# Mutating a nanobody against a Macrococcus NTF2 family protein

Our target is a nuclear transport factor 2 family protein from Macrococcus.

Target sequence: MSYVHLLAAWQHQDLEEVKSLIDENVIATLVHPDGLVSNLSYEGLVDFFHERFSRQQDWNFEIIYKTERDTQSIVIMKMTREDKDFNGVDSPSLSLLTFNMSEGVNKLIRAHFELGLNQ

Starting nanobody, numbered sequentially: QVQLQESGGGLVQAGGSLRLSCTTSGLTFDIVDMSWFRQAPGEEREFVGAISAESGRTDYADSVKGRFTISRDNAKNTFYLQMNSLKTEDTAVYYCAAIVREVGSRPRDKIYWGQGTQVTVSS

The predicted pose of the binder on its target:
């Protein structure tokens, strides 16, 4: 499904490929570990990925739920990342991702991230 | 160990047909979502289509819709890409990809790729 392409780009930390998979009108919400909320547009979401890709690390995804609504695909997943040298595993984060699948378009149109989870 | 192996690529004339296979091992075939991608030289990797393990629904890129069909054969642990009415623009290395739940101390889903098979469509 459409989420596979984005996760592949994410796992490879390929920023240009990730950028190509985000709708320019995307709406993204980022809830920080301290509870502060950032609302991100396309450029802000690209900056989020750019910052996350600044280190070599292994991304681990756990798909919790997948569903579809009309022309949209929705994926909920937990994410962790490990330092290449196993210096530690970051606190888990939760992602809710919505893709537009209309007419073969596989673009991320909405994202919600919860960072700094205990488990 | 999870392995995906594409086969069936080759040289074909425009308007022709070709069937690619993605043979899998080391995974639970019945529960795996499968996707096909392609990449031409100097181009970004392009989504071609996917099949959902749960629903059996297929989804295709606009550039191939109506010409390409994805199917599966559970007895052979194999996914197929049937390519009809081929165009020179379909020339690329074709890859299959799957997301597989890894067994271990913590659950995680990993994306596995095949090595690719070349498809060349001559005019």
């Amino acid at each position: 499904m459409s989420y596979v392409h984005l996760l592949a780009a994410w796992q490879h930390q390929d920023l240009e490929e990730v950028k190509s998979l985000i709708d320019e009108n995307v709406i993204a919400t980022l809830v920080h570990p301290d509870g502060l909320v950032s609302n991100l547009s396309y450029e802000g979401l690209v900056d989020f990925f750019h910052e996350r890709f600044s280190r070599q690390q292994d991304w681990n995804f756990e798909i919790i739920y997948k569903t579809e609504r009309d022309t949209q695909s929705i994926v909920i997943m937990k994410m962790t990342r490990e330092d290449k040298d196993f210096n530690g595993v970051d606190s888990p984060s939760l992602s809710l991702l919505t893709f537009n699948m209309s007419e073969g378009v596989n673009k991320l149109i909405r994202a919600h991230f919860e960072l700094g989870l205990n488990q | 160990q999870v392995q995906l192996q594409e086969s069936g690529g080759g040289l074909v004339q425009a308007g022709g047909s070709l069937r690619l296979s993605c043979t899998t091992s080391g995974l639970t075939f019945d529960i795996v979502d499968m996707s096909w991608f392609r990449q031409a030289p100097g181009e970004e990797r392009e989504f071609v289509g996917a099949i959902s393990a749960e629903s059996g629904r297929t989804d295709y890129a606009d550039s191939v819709k109506g010409r390409f069909t994805i199917s599966r054969d559970n007895a052979k642990n194999t996914f197929y890409l049937q390519m009809n009415s081929l165009k020179t623009e379909d020339t690329a290395v074709y890859y299959c990809a799957a997301i597989v739940r890894e067994v271990g101390s913590r659950p995680r889903d990993k994306i596995y790729w095949g090595q690719g098979t070349q498809v060349t469509v001559s005019s």

Every structure and binding outcome here comes from computation, not experiment.

## 1. Ser52 to Tyr, Asp109 to Phe

We begin with the binder's Ser52 to Tyr in CDR2 and Asp109 to Phe in CDR3, and predicted affinity is about unchanged. Tyr52 rests against the target's Met1, which serine only grazes. Phe109 keeps the backbone pairing with target Phe61, but both Asp109's and binder Arg101's hydrogen bonds to the target's Ile63 backbone disappear. Gains and losses may cancel. We keep the starting design as the baseline.

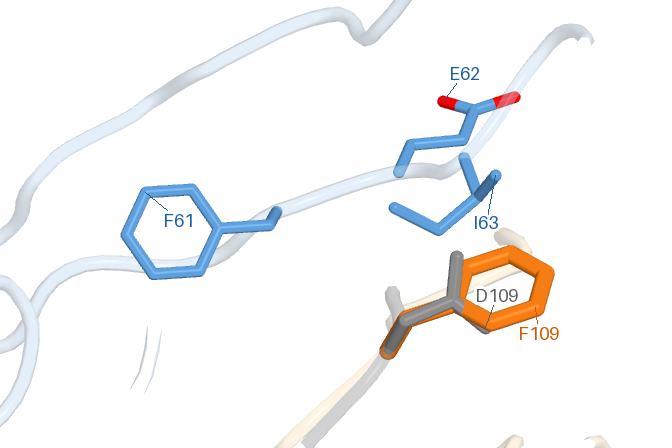
Asp109 to Phe beside target Phe61, Glu62 and Ile63, with the old side chain gray, the new one orange and the target blue. Only one of the repeated predictions is pictured each time, with dashes for its possible hydrogen bonds; the text counts only contacts that most of the models share.

## 2. Ala50 to Tyr, Asp109 to Phe

Now pair Ala50 to Tyr, in CDR2, with Asp109 to Phe. This mutant underperforms in silico and has no reliable pose. Ala50 sits against the target's Met1, where a ring may not fit, though we cannot separate the two mutations. The baseline stays.

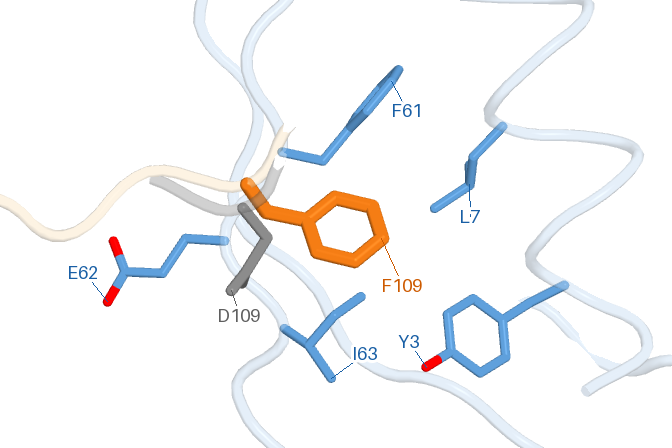
Asp109 to Phe, with target Tyr3, Leu7, Phe61, Glu62 and Ile63.

## 3. Ser35 to Met, Arg108 to Leu

With Ser35 to Met in CDR1 and Arg108 to Leu in CDR3, predicted affinity is lower. Ser35 just brushes the target's Met1 and Val4, while Arg108 hydrogen-bonds to target Asn60, something leucine's side chain cannot do. The mutant's placement is too uncertain to tell us which change matters, and we keep neither.

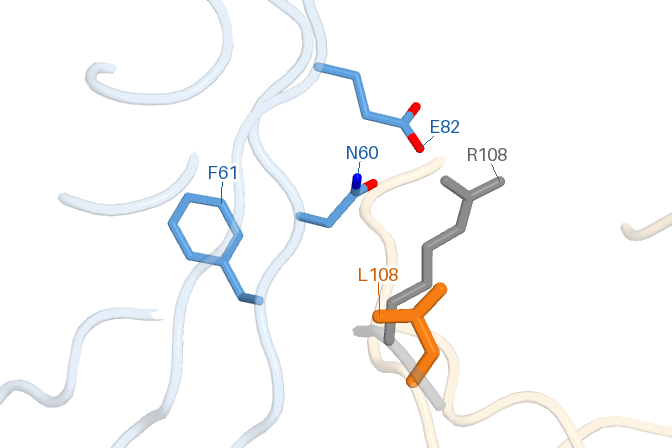
Arg108 to Leu, with target Asn60, Phe61 and Glu82.

## 4. Pro107 to Val, Ile111 to Val

Next come two CDR3 mutations, Pro107 to Val and Ile111 to Val, which together outperform the baseline in silico. Val107 lies against the target's Glu62, as proline does. Val111 keeps isoleucine's contacts with Leu7 and Ala8 on the target's first helix, adding Val4 and a backbone hydrogen bond to Gln11. Binder Arg108 also gains a salt bridge with target Glu82. Perhaps the loop settles more snugly. Both mutations join the baseline.

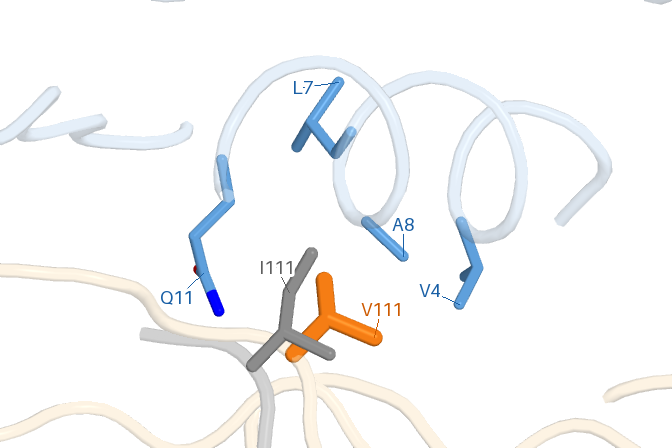
Ile111 to Val, with target Val4, Leu7, Ala8 and Gln11.

## 5. Asp33 to Val, Lys110 to Arg

Take Asp33 to Val in CDR1 with Lys110 to Arg in CDR3, and predicted affinity is higher. Notice what we give up: Asp33's hydrogen bond to target Tyr3 and its salt bridge with target Lys66. Valine instead makes a nonpolar contact with the target's Met1, which binder Phe47 releases. Arg110 only skims the target's Gln11, Trp59 and Asn60, whereas lysine leans on Gln11.

Burying valine may cost less than stripping water from aspartate, but the contacts don't clearly explain the gain. We carry both forward.

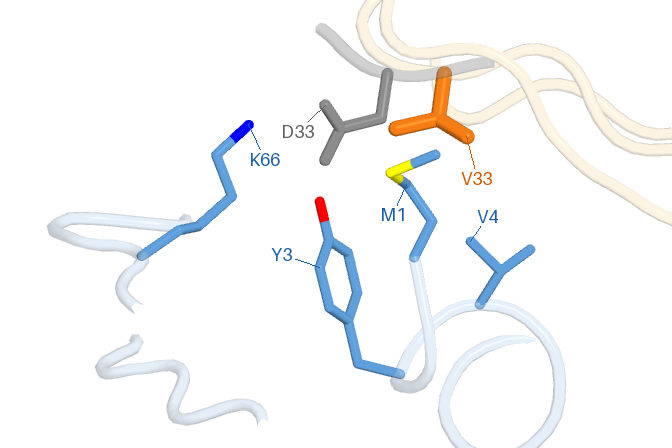
Asp33 to Val, with target Met1, Tyr3, Val4 and Lys66.

## 6. Ser52 to Gly, Thr58 to Ser

Trimming CDR2 with Ser52 to Gly and Thr58 to Ser leaves predicted affinity much the same. Ser52 now rests on the target's Met1, and glycine loosens that contact. Ser58 loses threonine's faint touch on the same residue. These contacts seem to contribute little, and the baseline stands.

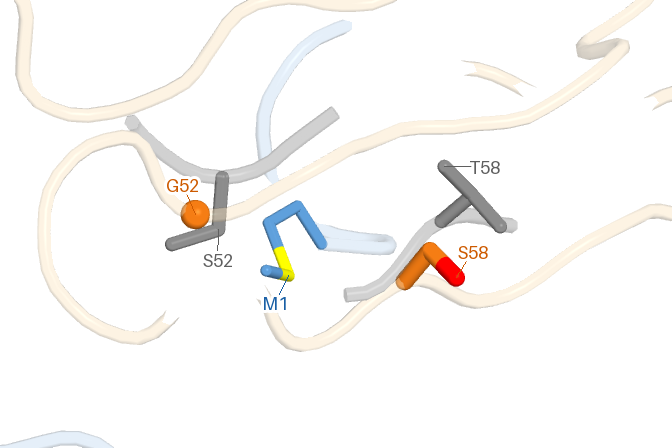
Ser52 to Gly and Thr58 to Ser, with target Met1.

## 7. Asp109 to Tyr

Here is a single mutation, Asp109 to Tyr, and it underperforms by a wide margin in silico. No convincing complex emerges. Aspartate pairs its backbone with target Phe61 and also hydrogen-bonds to the target's Ile63 backbone. A large ring probably cannot reproduce that short-range bond to Ile63. We keep aspartate.

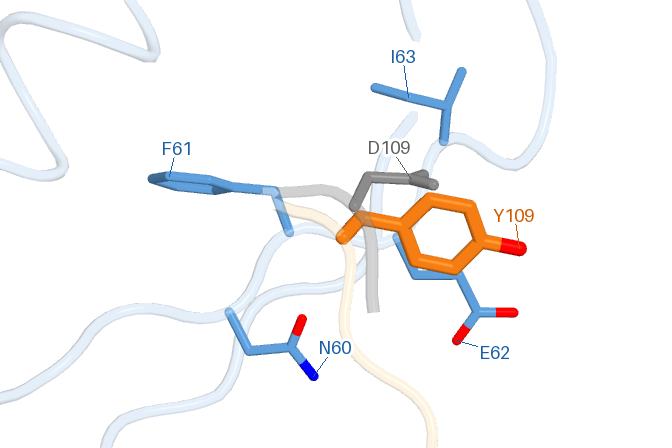
Asp109 to Tyr, with target Asn60, Phe61, Glu62 and Ile63.

## 8. Ser52 to Tyr

What about Ser52 to Tyr alone? Predicted affinity is lower. The ring keeps serine's contact with target Met1 and reaches target Lys66, while binder Arg110 picks up a salt bridge with target Asp58. So added contacts need not help, and they don't explain this loss. Ser52 stays in the baseline.

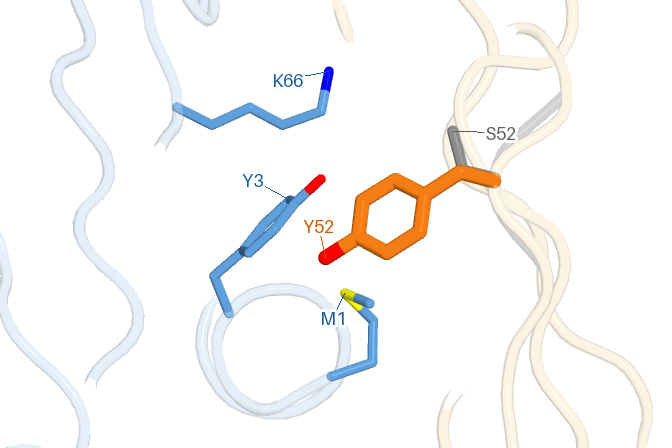
Ser52 to Tyr, with target Met1, Tyr3 and Lys66.

## 9. Ile51 to Phe, Asp109 to Phe

Combining Ile51 to Phe in CDR2 with Asp109 to Phe gives far lower predicted affinity. Ile51 hardly meets the target's Met1 and typically points into a nanobody's core, so a ring could disturb the fold. Phe109, meanwhile, lacks aspartate's hydrogen-bonding side chain. Without a dependable pose we can't divide the blame, and we drop both.

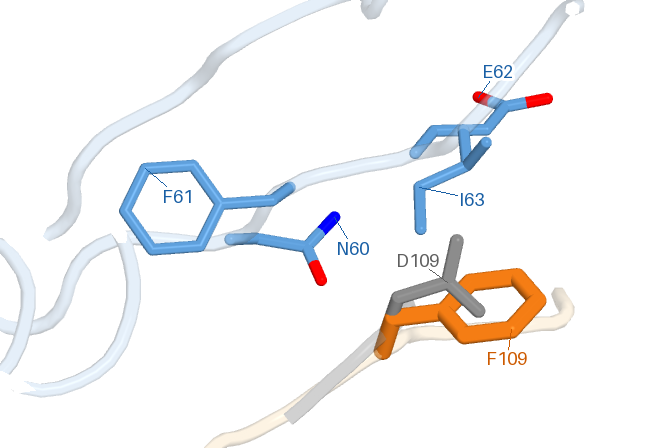
Asp109 to Phe, with target Asn60, Phe61, Glu62 and Ile63.

## 10. Arg110 to Glu

Reversing a charge with Arg110 to Glu, we get a mutant that underperforms heavily in silico and cannot be placed with confidence. Arginine makes only glancing contact with the target's Gln11, Trp59 and Asn60, so why should it matter? The target's Asp58 is within reach and might repel glutamate, while suiting lysine or arginine. We retain arginine.

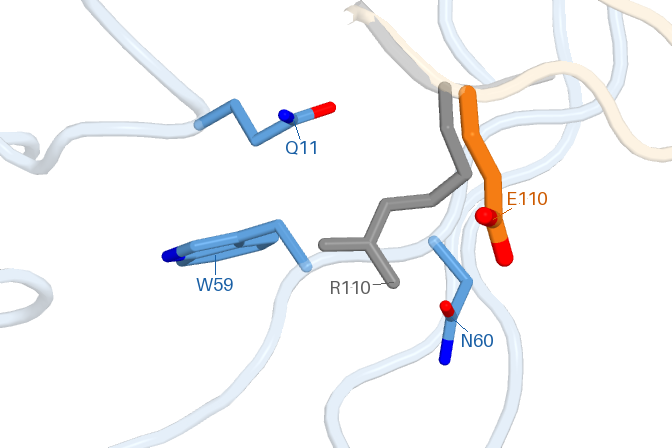
Arg110 to Glu, laid onto the earlier design's pose, with target Gln11, Trp59 and Asn60.

## 11. Ser52 to Asp

Back in CDR2, Ser52 to Asp outperforms the baseline in silico. Aspartate preserves the contact with target Met1 and adds a salt bridge with target Lys66, the partner Asp33 once had. Binder Val33 also gains contact with target Tyr3, and binder Phe47 with target Asn106. Charge pairing is the likely benefit, since serine, glycine and tyrosine cannot offer it. Asp52 enters the baseline.

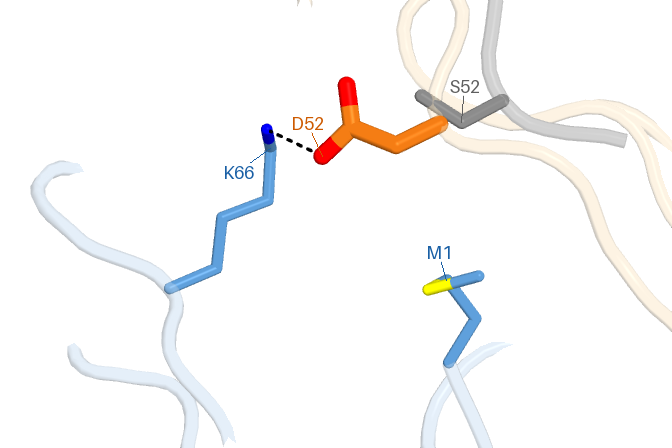
Ser52 to Asp, with target Met1 and Lys66.

## 12. Val32 to Thr, Ile99 to Leu

For Val32 to Thr in CDR1 plus Ile99 to Leu in CDR3, predicted affinity holds about level. Thr32 gives up a marginal contact with target Lys66. Of isoleucine's target partners, Tyr3, Val4 and Ile63, leucine keeps only Tyr3. Other shifts may compensate, including a hydrogen bond from binder Arg108 to target Asn60. The baseline is unchanged.

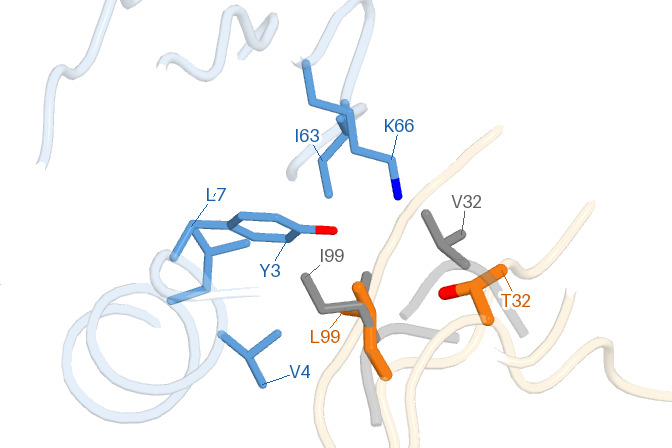
Ile99 to Leu and Val32 to Thr, with target Tyr3, Val4, Leu7, Ile63 and Lys66.

## 13. Ile99 to Leu, Ser105 to Pro

Ile99 to Leu with Ser105 to Pro, both in CDR3, performs on a par with the baseline in silico. This time leucine reaches the target's Tyr3, Val4 and Ile63, just as isoleucine does, and neither residue at binder position 105 holds on to the target. The patch seems to accept either aliphatic shape. We adopt neither mutation.

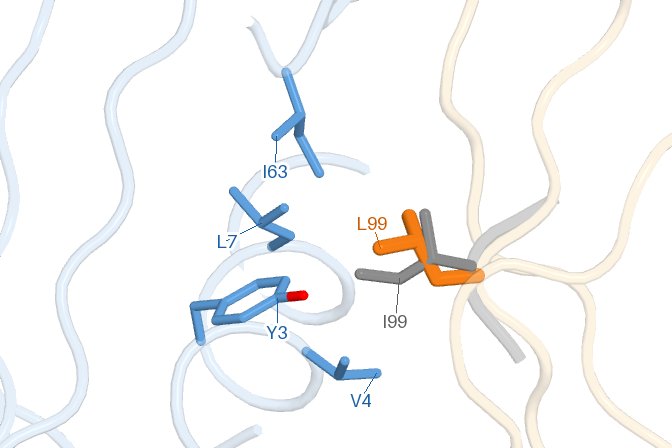
Ile99 to Leu, with target Tyr3, Val4, Leu7 and Ile63.

## 14. Ala50 to Lys, Asp109 to Glu

When we make Ala50 to Lys and Asp109 to Glu, predicted affinity is much lower, with no trustworthy pose. Lysine brings bulk and charge where alanine meets the target's Met1. Glutamate keeps the negative charge but may be too long for the bond to the target's Ile63 backbone. Either could be responsible, and both are left behind.

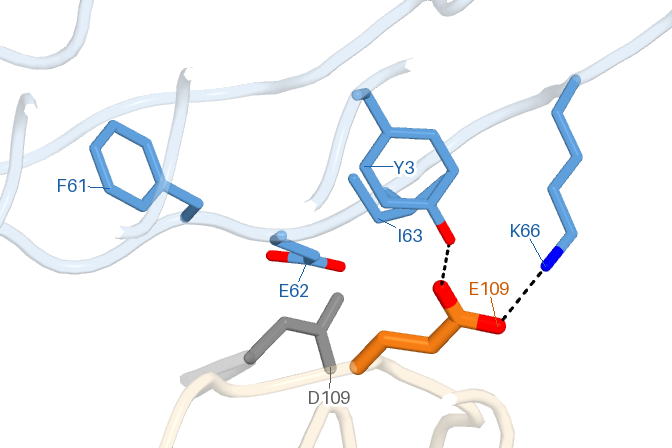
Asp109 to Glu, with target Tyr3, Phe61, Glu62, Ile63 and Lys66.

## 15. Asp109 to Ile

Asp109 to Ile, on its own, greatly underperforms in silico. The backbone still pairs with target Phe61, and the side chain lies against Phe61 and Glu62. But the hydrogen bond to target Ile63 is gone, as is binder Ile99's contact with that residue. New salt bridges from binder Arg108 and Arg110 to target Glu82 and Asp58 don't rescue it. The Ile63 anchor appears important, so aspartate stays.

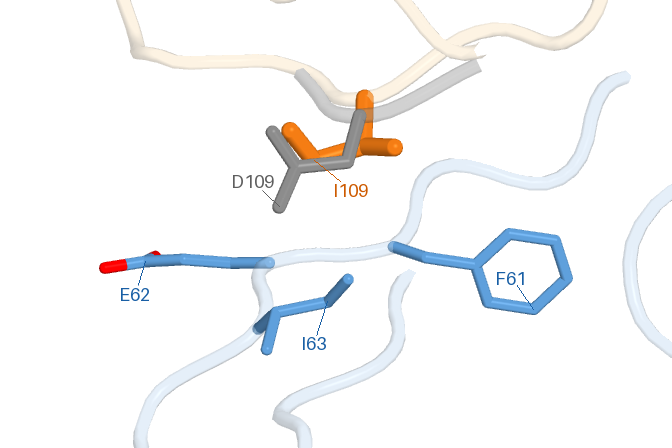
Asp109 to Ile, with target Phe61, Glu62 and Ile63.

## What this target wants

Our best design carries Asp33 to Val, Ser52 to Asp, Pro107 to Val, Lys110 to Arg and Ile111 to Val. Its predicted affinity is far higher than at the start, with moderate confidence in the modelled interface.

Final sequence: QVQLQESGGGLVQAGGSLRLSCTTSGLTFDIVVMSWFRQAPGEEREFVGAIDAESGRTDYADSVKGRFTISRDNAKNTFYLQMNSLKTEDTAVYYCAAIVREVGSRVRDRVYWGQGTQVTVSS

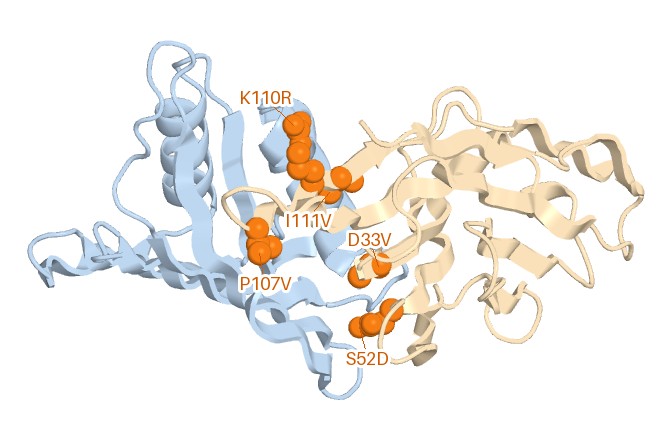
The final complex, with the target pale blue, the binder pale orange and side chains that differ from the start as orange spheres.

So what do the predictions favor? First, a CDR3 anchored to the target's Phe61–Ile63 strand, through Asp109's backbone pairing and hydrogen bonds from Asp109 and Arg101 to the Ile63 backbone.

Second, they favor nonpolar cover for the target's N-terminus and first helix. The binder supplies Val33 and Ala50 at Met1, isoleucine or leucine at position 99 by Tyr3 and Val4, and Val111 at Leu7 and Ala8, with framework Phe37 and Trp113 at His5. Remember that the valines arrive in double mutants, so none earns individual credit.

Third, they favor matched charges: binder Asp52 for target Lys66, binder Arg106 for target Glu82, and a positive side chain at binder position 110.

They argue against glutamate at 110, tyrosine at 52 and, less directly, bulk at 50. Replacing Asp109 looks especially risky: every such mutant underperforms in silico except one early tie, which pairs Phe109 with Tyr52.